# Mutating a minibinder against a Hymenobacter STAS/SEC14 protein

The target is a STAS/SEC14 domain-containing protein from Hymenobacter, possibly represented here by a single domain.

Target sequence: MEASTLPIYFANAAATLREHPDGYAIFEYAPGKRQFTEFQAVLTHLSNLLRTKSLYKILGDQRLMVPFTDEERAWVTAYWLDLTRLRPGALYAAVLLANDVFARLSATQLRYDNKEAALTYRLFENRTEAVAWLRQLG

Starting binder, 68 residues: SGYKLDLSDEDLARRYARIYQLIKKLQKDPGNASLRAQLRAADNEAERRHGTEAAVAVLEDIVERRNQ

Computed backbone of the complex, before any changes:
């Protein structure tokens, strides 16, 4: 089933968030420059979805994403990851690689800054492999 | 996760050095359209020649190196 046919849990100009019936969140970045408050809002909704539905798996679609700003990376590091640490066990994110090398560099820096967090990333070129990995996690 | 960056491969090492220098130049001049295009091309060519895992590993190693 294509992700675009699933109901939207929340969407704004920064991203679209859906729940997949197989028990993972789908977070799809929109193209274009993001407003910081909309970035914060859609990620806060992601944290709420994970908590309220007891999900621990994320399919993060960064293919159209522009680079994270310094402000976005600092906020994720200081606040968003702290919000998710209250969950038992680790979070898992299968990430579809950004097409833009600058976006990939920005995301790589975020992962480096947070390498000790309880969030496990794995990078994929295509959705089929990303979904297969998420399914194998249980 | 199982990929190891092997810089004894001379072609990959040359591409690593090029990408590293372009990133350094862009730190000083981030809006330079010519340098941005050169980095995109260098990354694309590393991916074409060595595969996506190698191109990703190059970027990861550069980030690690620059933040130590």

The target's site is a helical stretch bearing V101, F102, R104, L105, T108, Q109 and Y112, bordered by L97, D100 and E125 in loops and L123 in a strand. The binder meets it with three helices.

All structures and outcomes here are computed, so experiments might show something different. Each mutant is made from, and compared with, the working design, meaning the best binder so far.

## S8G/T52K

Binder S8, in a loop, has no steady target contact. T52, in helix 3, touches and hydrogen-bonds to target E125. By your best estimate, does S8G/T52K strengthen, weaken or preserve binding?

Prediction: It strengthens binding, by this estimate, and both mutations enter the working design. G8 makes no steady contact, while K52 lies against target L97 and E125. Its longer chain and positive charge may suit that pair despite nearby target R104, but neither mutation can be credited alone.

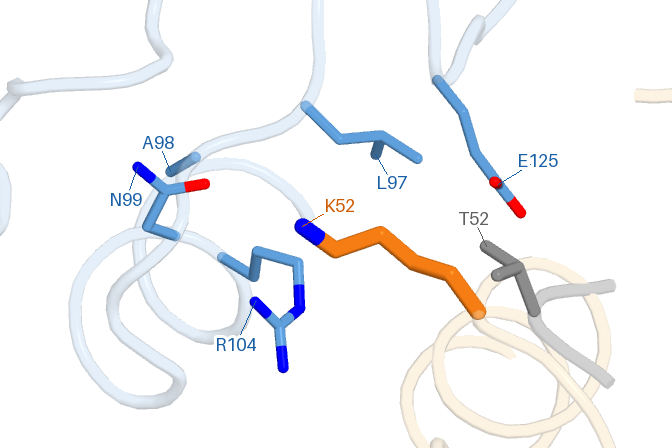
T52K beside target L97, R104 and E125, with the old side chain gray, the new one orange and target residues blue. Each close-up shows one of several predicted models, with close polar atoms joined by dashes; the text goes by what most predictions agree on, which may be fewer bonds.

## D9N/K52T

Binder D9 is a loop residue without a steady partner, and K52 touches target L97 and E125. Does D9N/K52T reduce affinity?

Prediction: Yes, modelled affinity decreases, and the mutant is dropped. T52 recovers its hydrogen bond to E125 and N9 finds no partner, while binder I23 loses target L105. With other contacts gained, the cause is unclear.

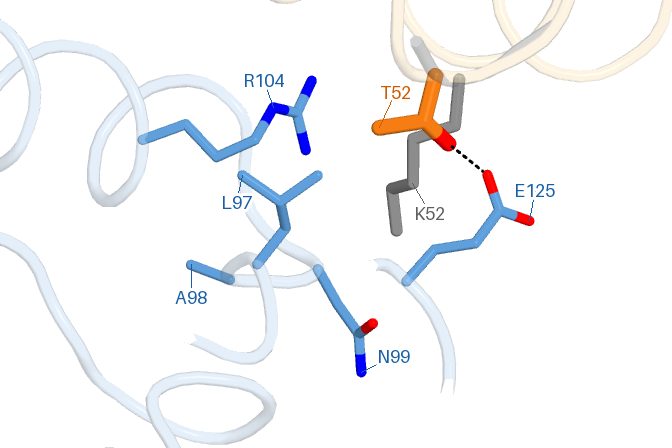
K52T beside target L97, R104 and E125.

## R36Q

Binder R36, in helix 2, rests against target F102. How would you characterise the binding outcome of R36Q?

Prediction: Computed binding is about unchanged, and R36 stays. Q36 also rests on the ring, suggesting that a long polar side chain can serve here without a positive charge.

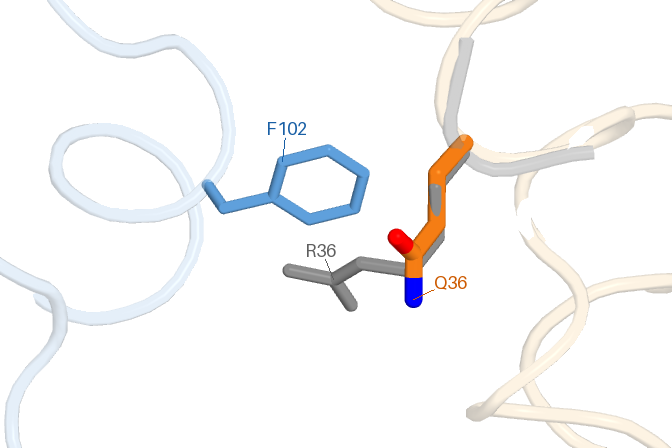
R36Q beside target F102.

## R40K/D43K

In helix 2, binder R40 forms a salt bridge with target D100 and touches F102. Binder D43 bridges to target R104 and touches V101. Would you expect R40K/D43K to strengthen, weaken or preserve binding?

Prediction: It greatly weakens predicted binding and is discarded. The mutant cannot be placed reliably on the target. A lysine facing R104 plausibly turns attraction into repulsion, though R40K may also contribute.

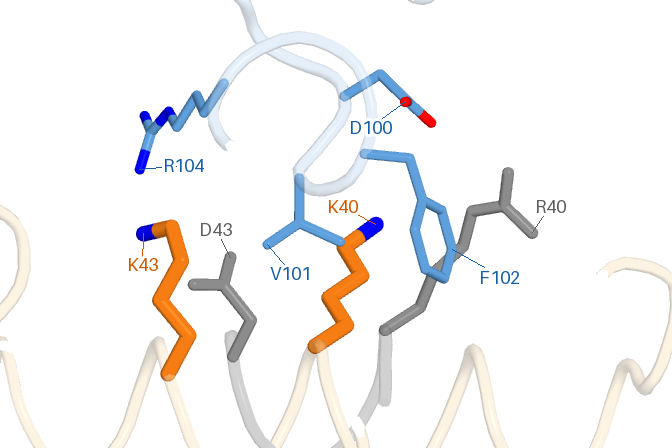
R40K/D43K beside target D100, V101, F102 and R104.

## L39W/E64I

Binder L39, in helix 2, contacts target F102, and E64, in helix 3, contacts target Y112. Does L39W/E64I lower affinity?

Prediction: Yes, computed affinity falls sharply, so the working design stands. No dependable bound arrangement emerges. Tryptophan may be too bulky beside F102, and isoleucine may suit the helix less well than glutamate.

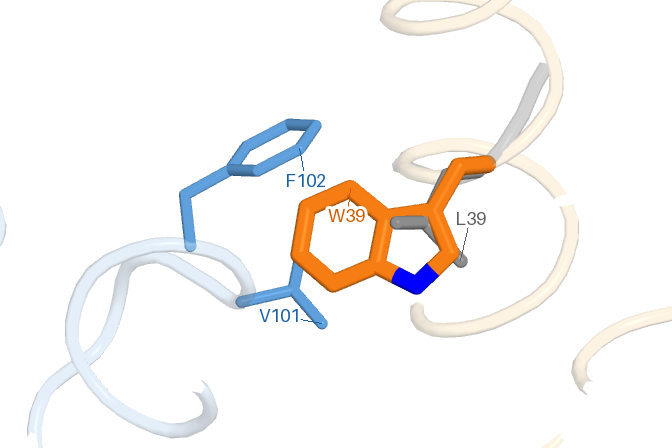
L39W, overlaid on the earlier design's pose, beside target V101 and F102.

## I23L/R36N

Binder I23, in helix 1, touches target L105, while R36 touches target F102. What is the binding outcome of I23L/R36N?

Prediction: Modelled binding is impaired, and neither mutation is kept. Both new residues retain these partners, and binder E60 gains a salt bridge to target R111. The short asparagine may cover F102 less well, or leucine may fit differently against L105.

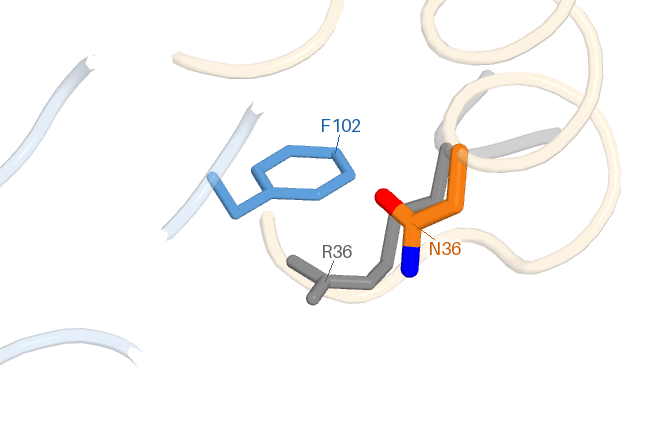
R36N beside target F102.

## D43P/E64V

Binder D43 meets target V101 and pairs with R104, while E64 lies against target Y112. Is D43P/E64V likely to strengthen, weaken or preserve binding?

Prediction: It weakens binding severely, by this estimate, and is set aside. Its position on the target is uncertain. Proline lacks the backbone hydrogen needed for helical hydrogen bonding and probably disturbs helix 2, while valine may add a cost in helix 3.

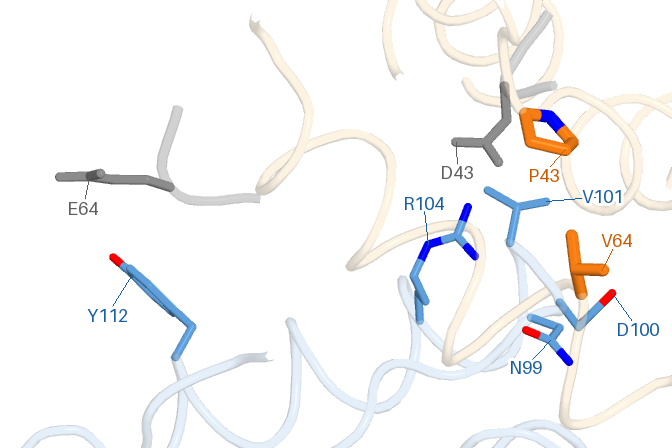
D43P/E64V, overlaid on the earlier design's pose, beside target V101, R104 and Y112.

## L39N/D43Q

Binder L39 touches target F102, and D43, one turn along, engages target V101 and R104. Does L39N/D43Q reduce affinity?

Prediction: Yes, expected affinity drops steeply, and the mutant is rejected. No trustworthy complex is obtained. A polar asparagine beside F102 and the loss of the charge pair with R104 are both possible causes.

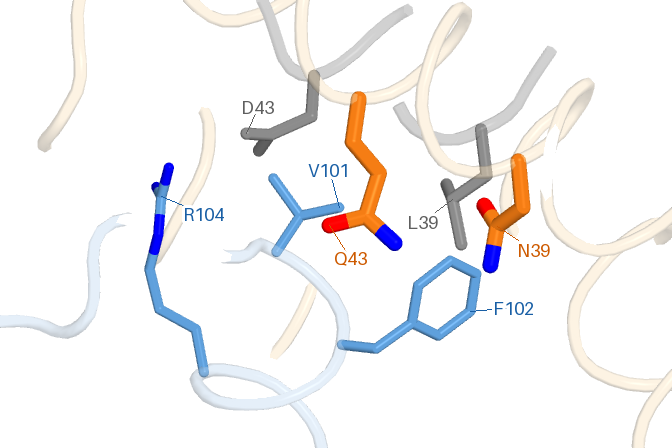
L39N/D43Q beside target V101, F102 and R104.

## R40M/E53Q

Binder R40 pairs with target D100 and touches F102, whereas E53, in helix 3, only grazes target E125. How would you describe binding after R40M/E53Q?

Prediction: Computed binding is impaired, and the working design holds. M40 keeps the F102 contact but cannot form the salt bridge, and Q53 hydrogen-bonds to the backbone of target L123. The lost bridge may outweigh the new bond.

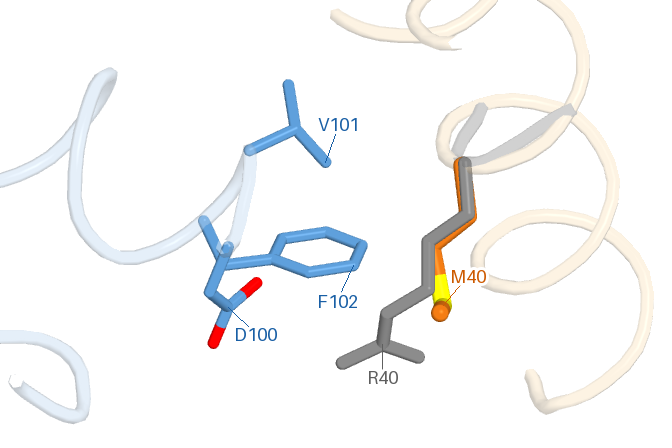
R40M beside target D100, V101 and F102.

## L59V

Binder L59, in helix 3, sits against target V101. What is your best estimate: does L59V strengthen, weaken or preserve binding?

Prediction: It greatly weakens modelled binding, so L59 stays. V59 touches target L105 in place of V101, and binder V63 loses target Y112, although new contacts appear at binder V56, E60 and N67. The shorter, branched side chain may make helix 3 sit less well against the target.

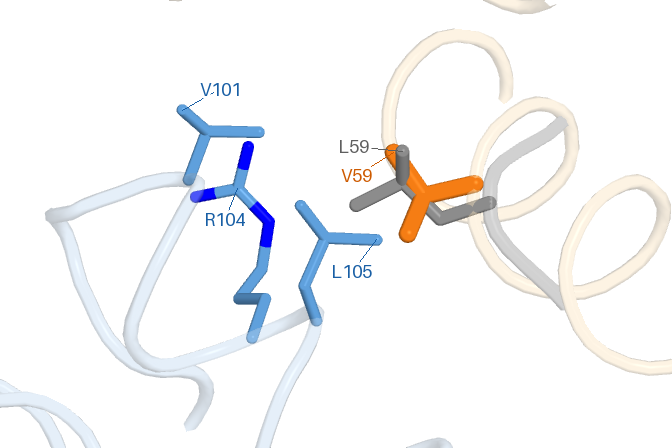
L59V beside target V101, R104 and L105.

## L39P/R40E

Binder L39 and R40 both touch target F102, and R40 also bridges to target D100. Does L39P/R40E cost affinity?

Prediction: Yes, predicted affinity is far lower, and both mutations are dropped. The binder has no reliable placement. Proline probably distorts helix 2, and glutamate would be expected to repel D100.

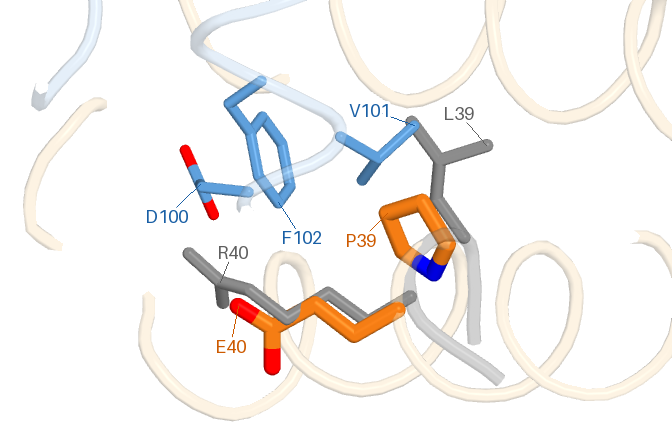
L39P/R40E beside target D100, V101 and F102.

## R36L

Binder R36 contacts the aromatic target residue F102. How would you characterise the binding outcome of R36L?

Prediction: Modelled binding is severely impaired, and R36 is retained. L36 still touches F102, but binder L26 no longer does, while binder E60 gains a bridge to target R111. Leucine may disrupt the packing around the ring, even though it is more hydrophobic.

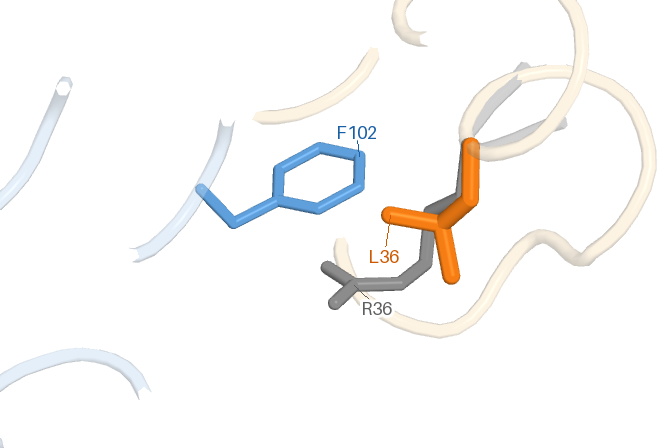
R36L beside target F102.

## D43Y

Binder D43 touches target V101 and forms a salt bridge with R104. Would you estimate that D43Y strengthens, weakens or preserves binding?

Prediction: It strengthens computed binding, and Y43 joins the working design. Tyrosine lies against V101 and R104 and hydrogen-bonds to R104. Binder E47 takes over the salt bridge, and binder L59 gains contact with target R104 and L105. The ring probably adds buried surface while the arginine keeps its polar partners.

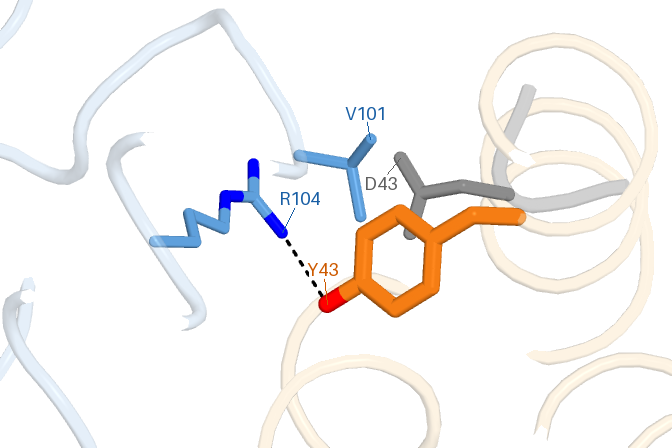
D43Y beside target V101 and R104.

## L26V/Q68W

Binder L26, in helix 1, contacts target F102, while the terminal Q68 has no steady target partner. Does L26V/Q68W reduce affinity?

Prediction: Yes, modelled affinity decreases greatly, and the mutant is discarded. V26 only brushes F102, W68 makes no lasting contact, and binder R66 and N67 lose hydrogen bonds to target Q109. Losses at either end of the interface could be responsible.

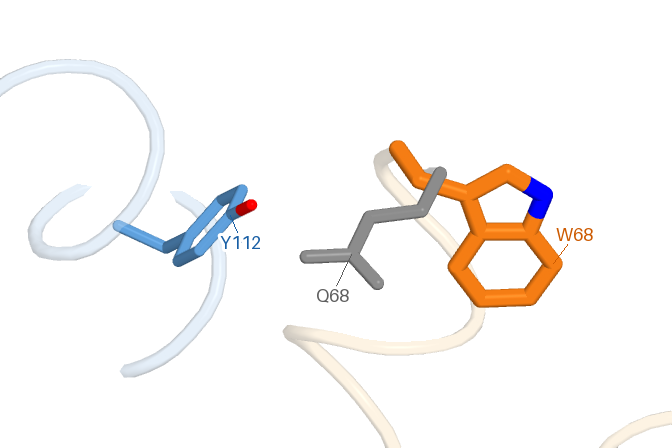
Q68W with target Y112.

## E60T/N67T

In helix 3, binder E60 touches target T108, while N67 hydrogen-bonds to target Q109 and touches Y112. What binding outcome follows from E60T/N67T?

Prediction: Expected binding is heavily impaired, so neither mutation is kept. T60 hardly reaches T108, and T67 keeps Y112 but loses the hydrogen bond. Threonine seems to lack the reach for these contacts, though the two effects cannot be separated.

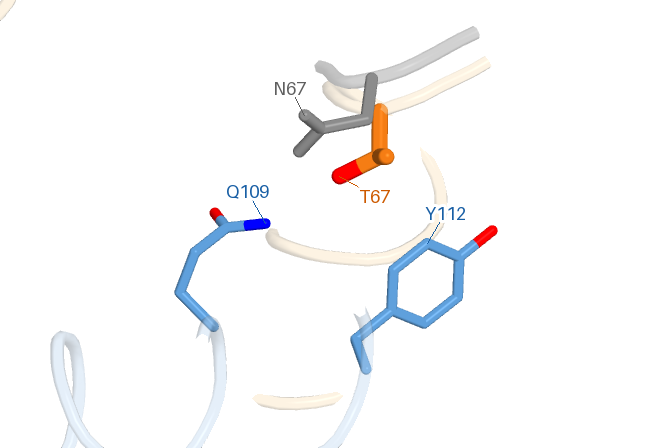
N67T beside target Q109 and Y112.

## R36E/V56D

Binder R36 meets target F102, and V56, in helix 3, nestles against target L97 and L123. Does R36E/V56D strengthen, weaken or preserve binding?

Prediction: It weakens binding greatly, by this estimate, and is rejected. E36 still touches F102, while D56 exchanges both leucine contacts for a salt bridge with target R111. Losing that hydrophobic packing is a likely cost, and the charge reversal at 36 may add another.

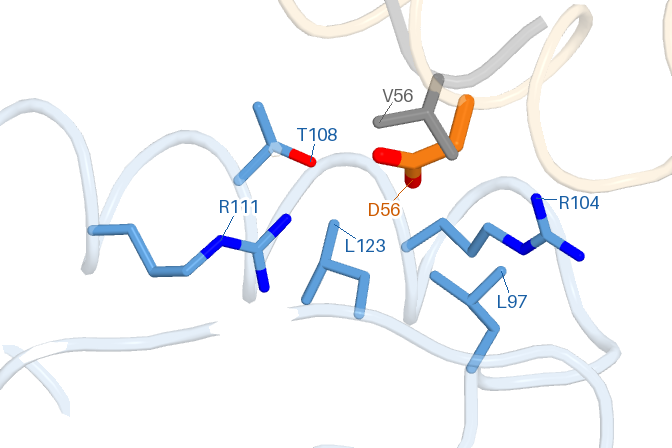
V56D beside target L97, R111 and L123.

## L26M

Binder L26 is one of the side chains surrounding target F102. Does L26M lower affinity?

Prediction: Yes, computed affinity falls steeply, and L26 stays. M26 still touches F102, and binder E60 gains a bridge to target R111, so the contacts do not explain the loss. Leucine's particular shape may matter.

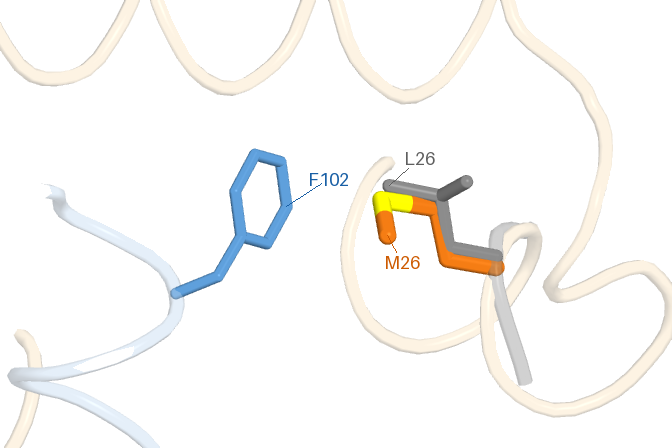
L26M beside target F102.

## R66N

Binder R66, near the end of helix 3, hydrogen-bonds to target Q109. How would you characterise binding after R66N?

Prediction: Modelled binding is essentially unchanged, and the working design keeps R66. N66 has no steady target contact, which suggests that this peripheral hydrogen bond contributes little.

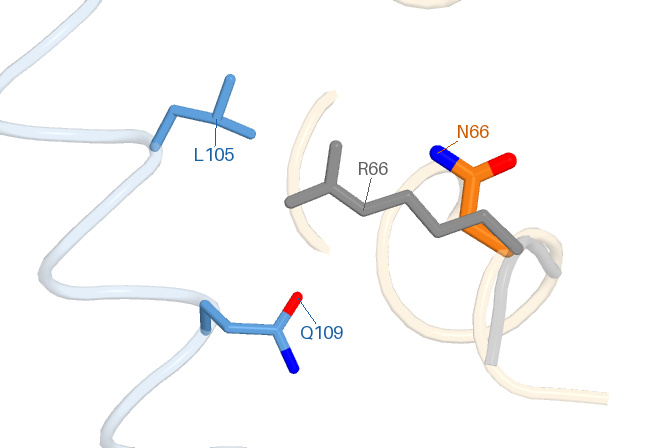
R66N with target L105 and Q109.

## L39A/K52T

Binder L39 now touches target V101 and F102, and K52 lies against target L97 and E125. By your best estimate, does L39A/K52T strengthen, weaken or preserve binding?

Prediction: It strengthens predicted binding, and both mutations are carried forward. A39 touches only F102, and T52 touches and hydrogen-bonds to E125. Because K52T fared worse alongside D9N, the gain may depend on alanine easing the fit near binder Y43, but neither mutation is tested alone.

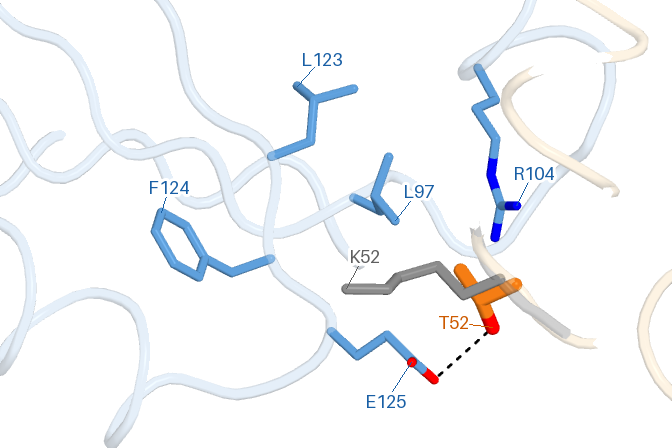
K52T beside target L97, R104, L123 and E125.

## The resulting design: S8G/L39A/D43Y

This last mutant is the best overall, with a confidently modelled interface and far better predicted binding than the start. Position 52 has returned to threonine, leaving three net mutations.

Final sequence: SGYKLDLGDEDLARRYARIYQLIKKLQKDPGNASLRAQARAAYNEAERRHGTEAAVAVLEDIVERRNQ

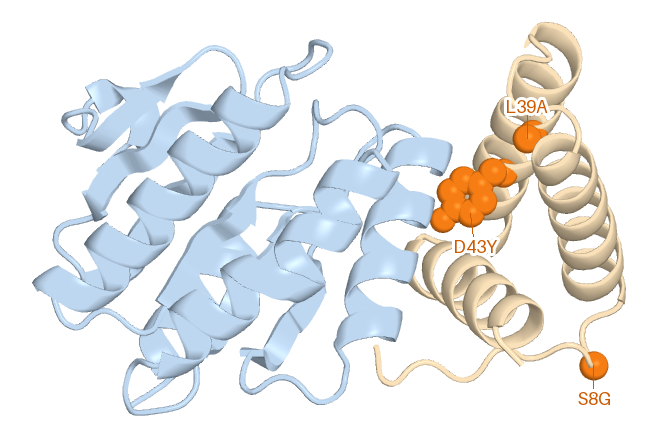
The whole final complex, with the target pale blue, the binder pale orange and side chains that differ from the start as orange spheres.

## What this target wants from a binder

Around target F102, the predictions favor leucine at binder position 26, a long polar residue such as arginine or glutamine at 36, and arginine at 40 to pair with target D100. Alanine suffices at 39, at least alongside Y43 and T52. The only gain traced to a single mutation is tyrosine at 43, which covers target V101 and R104 while binder E47 supplies the salt bridge.

Along helix 3, they favor hydrophobic V56 against target L97, and L59 against target V101, R104 and L105. The best design also keeps binder T52, E60 and N67 facing target E125, T108 and Q109 respectively, with binder V63 and E64 on target Y112. The hydrogen bond from binder R66 appears dispensable.

The predictions disfavor L26M, R36L and L59V individually, so hydrophobic character alone is not enough. Paired mutations argue, less decisively, against proline in helix 2, tryptophan or asparagine at 39, aspartate at 56, and like charges at 40 and 43 facing target D100 and R104.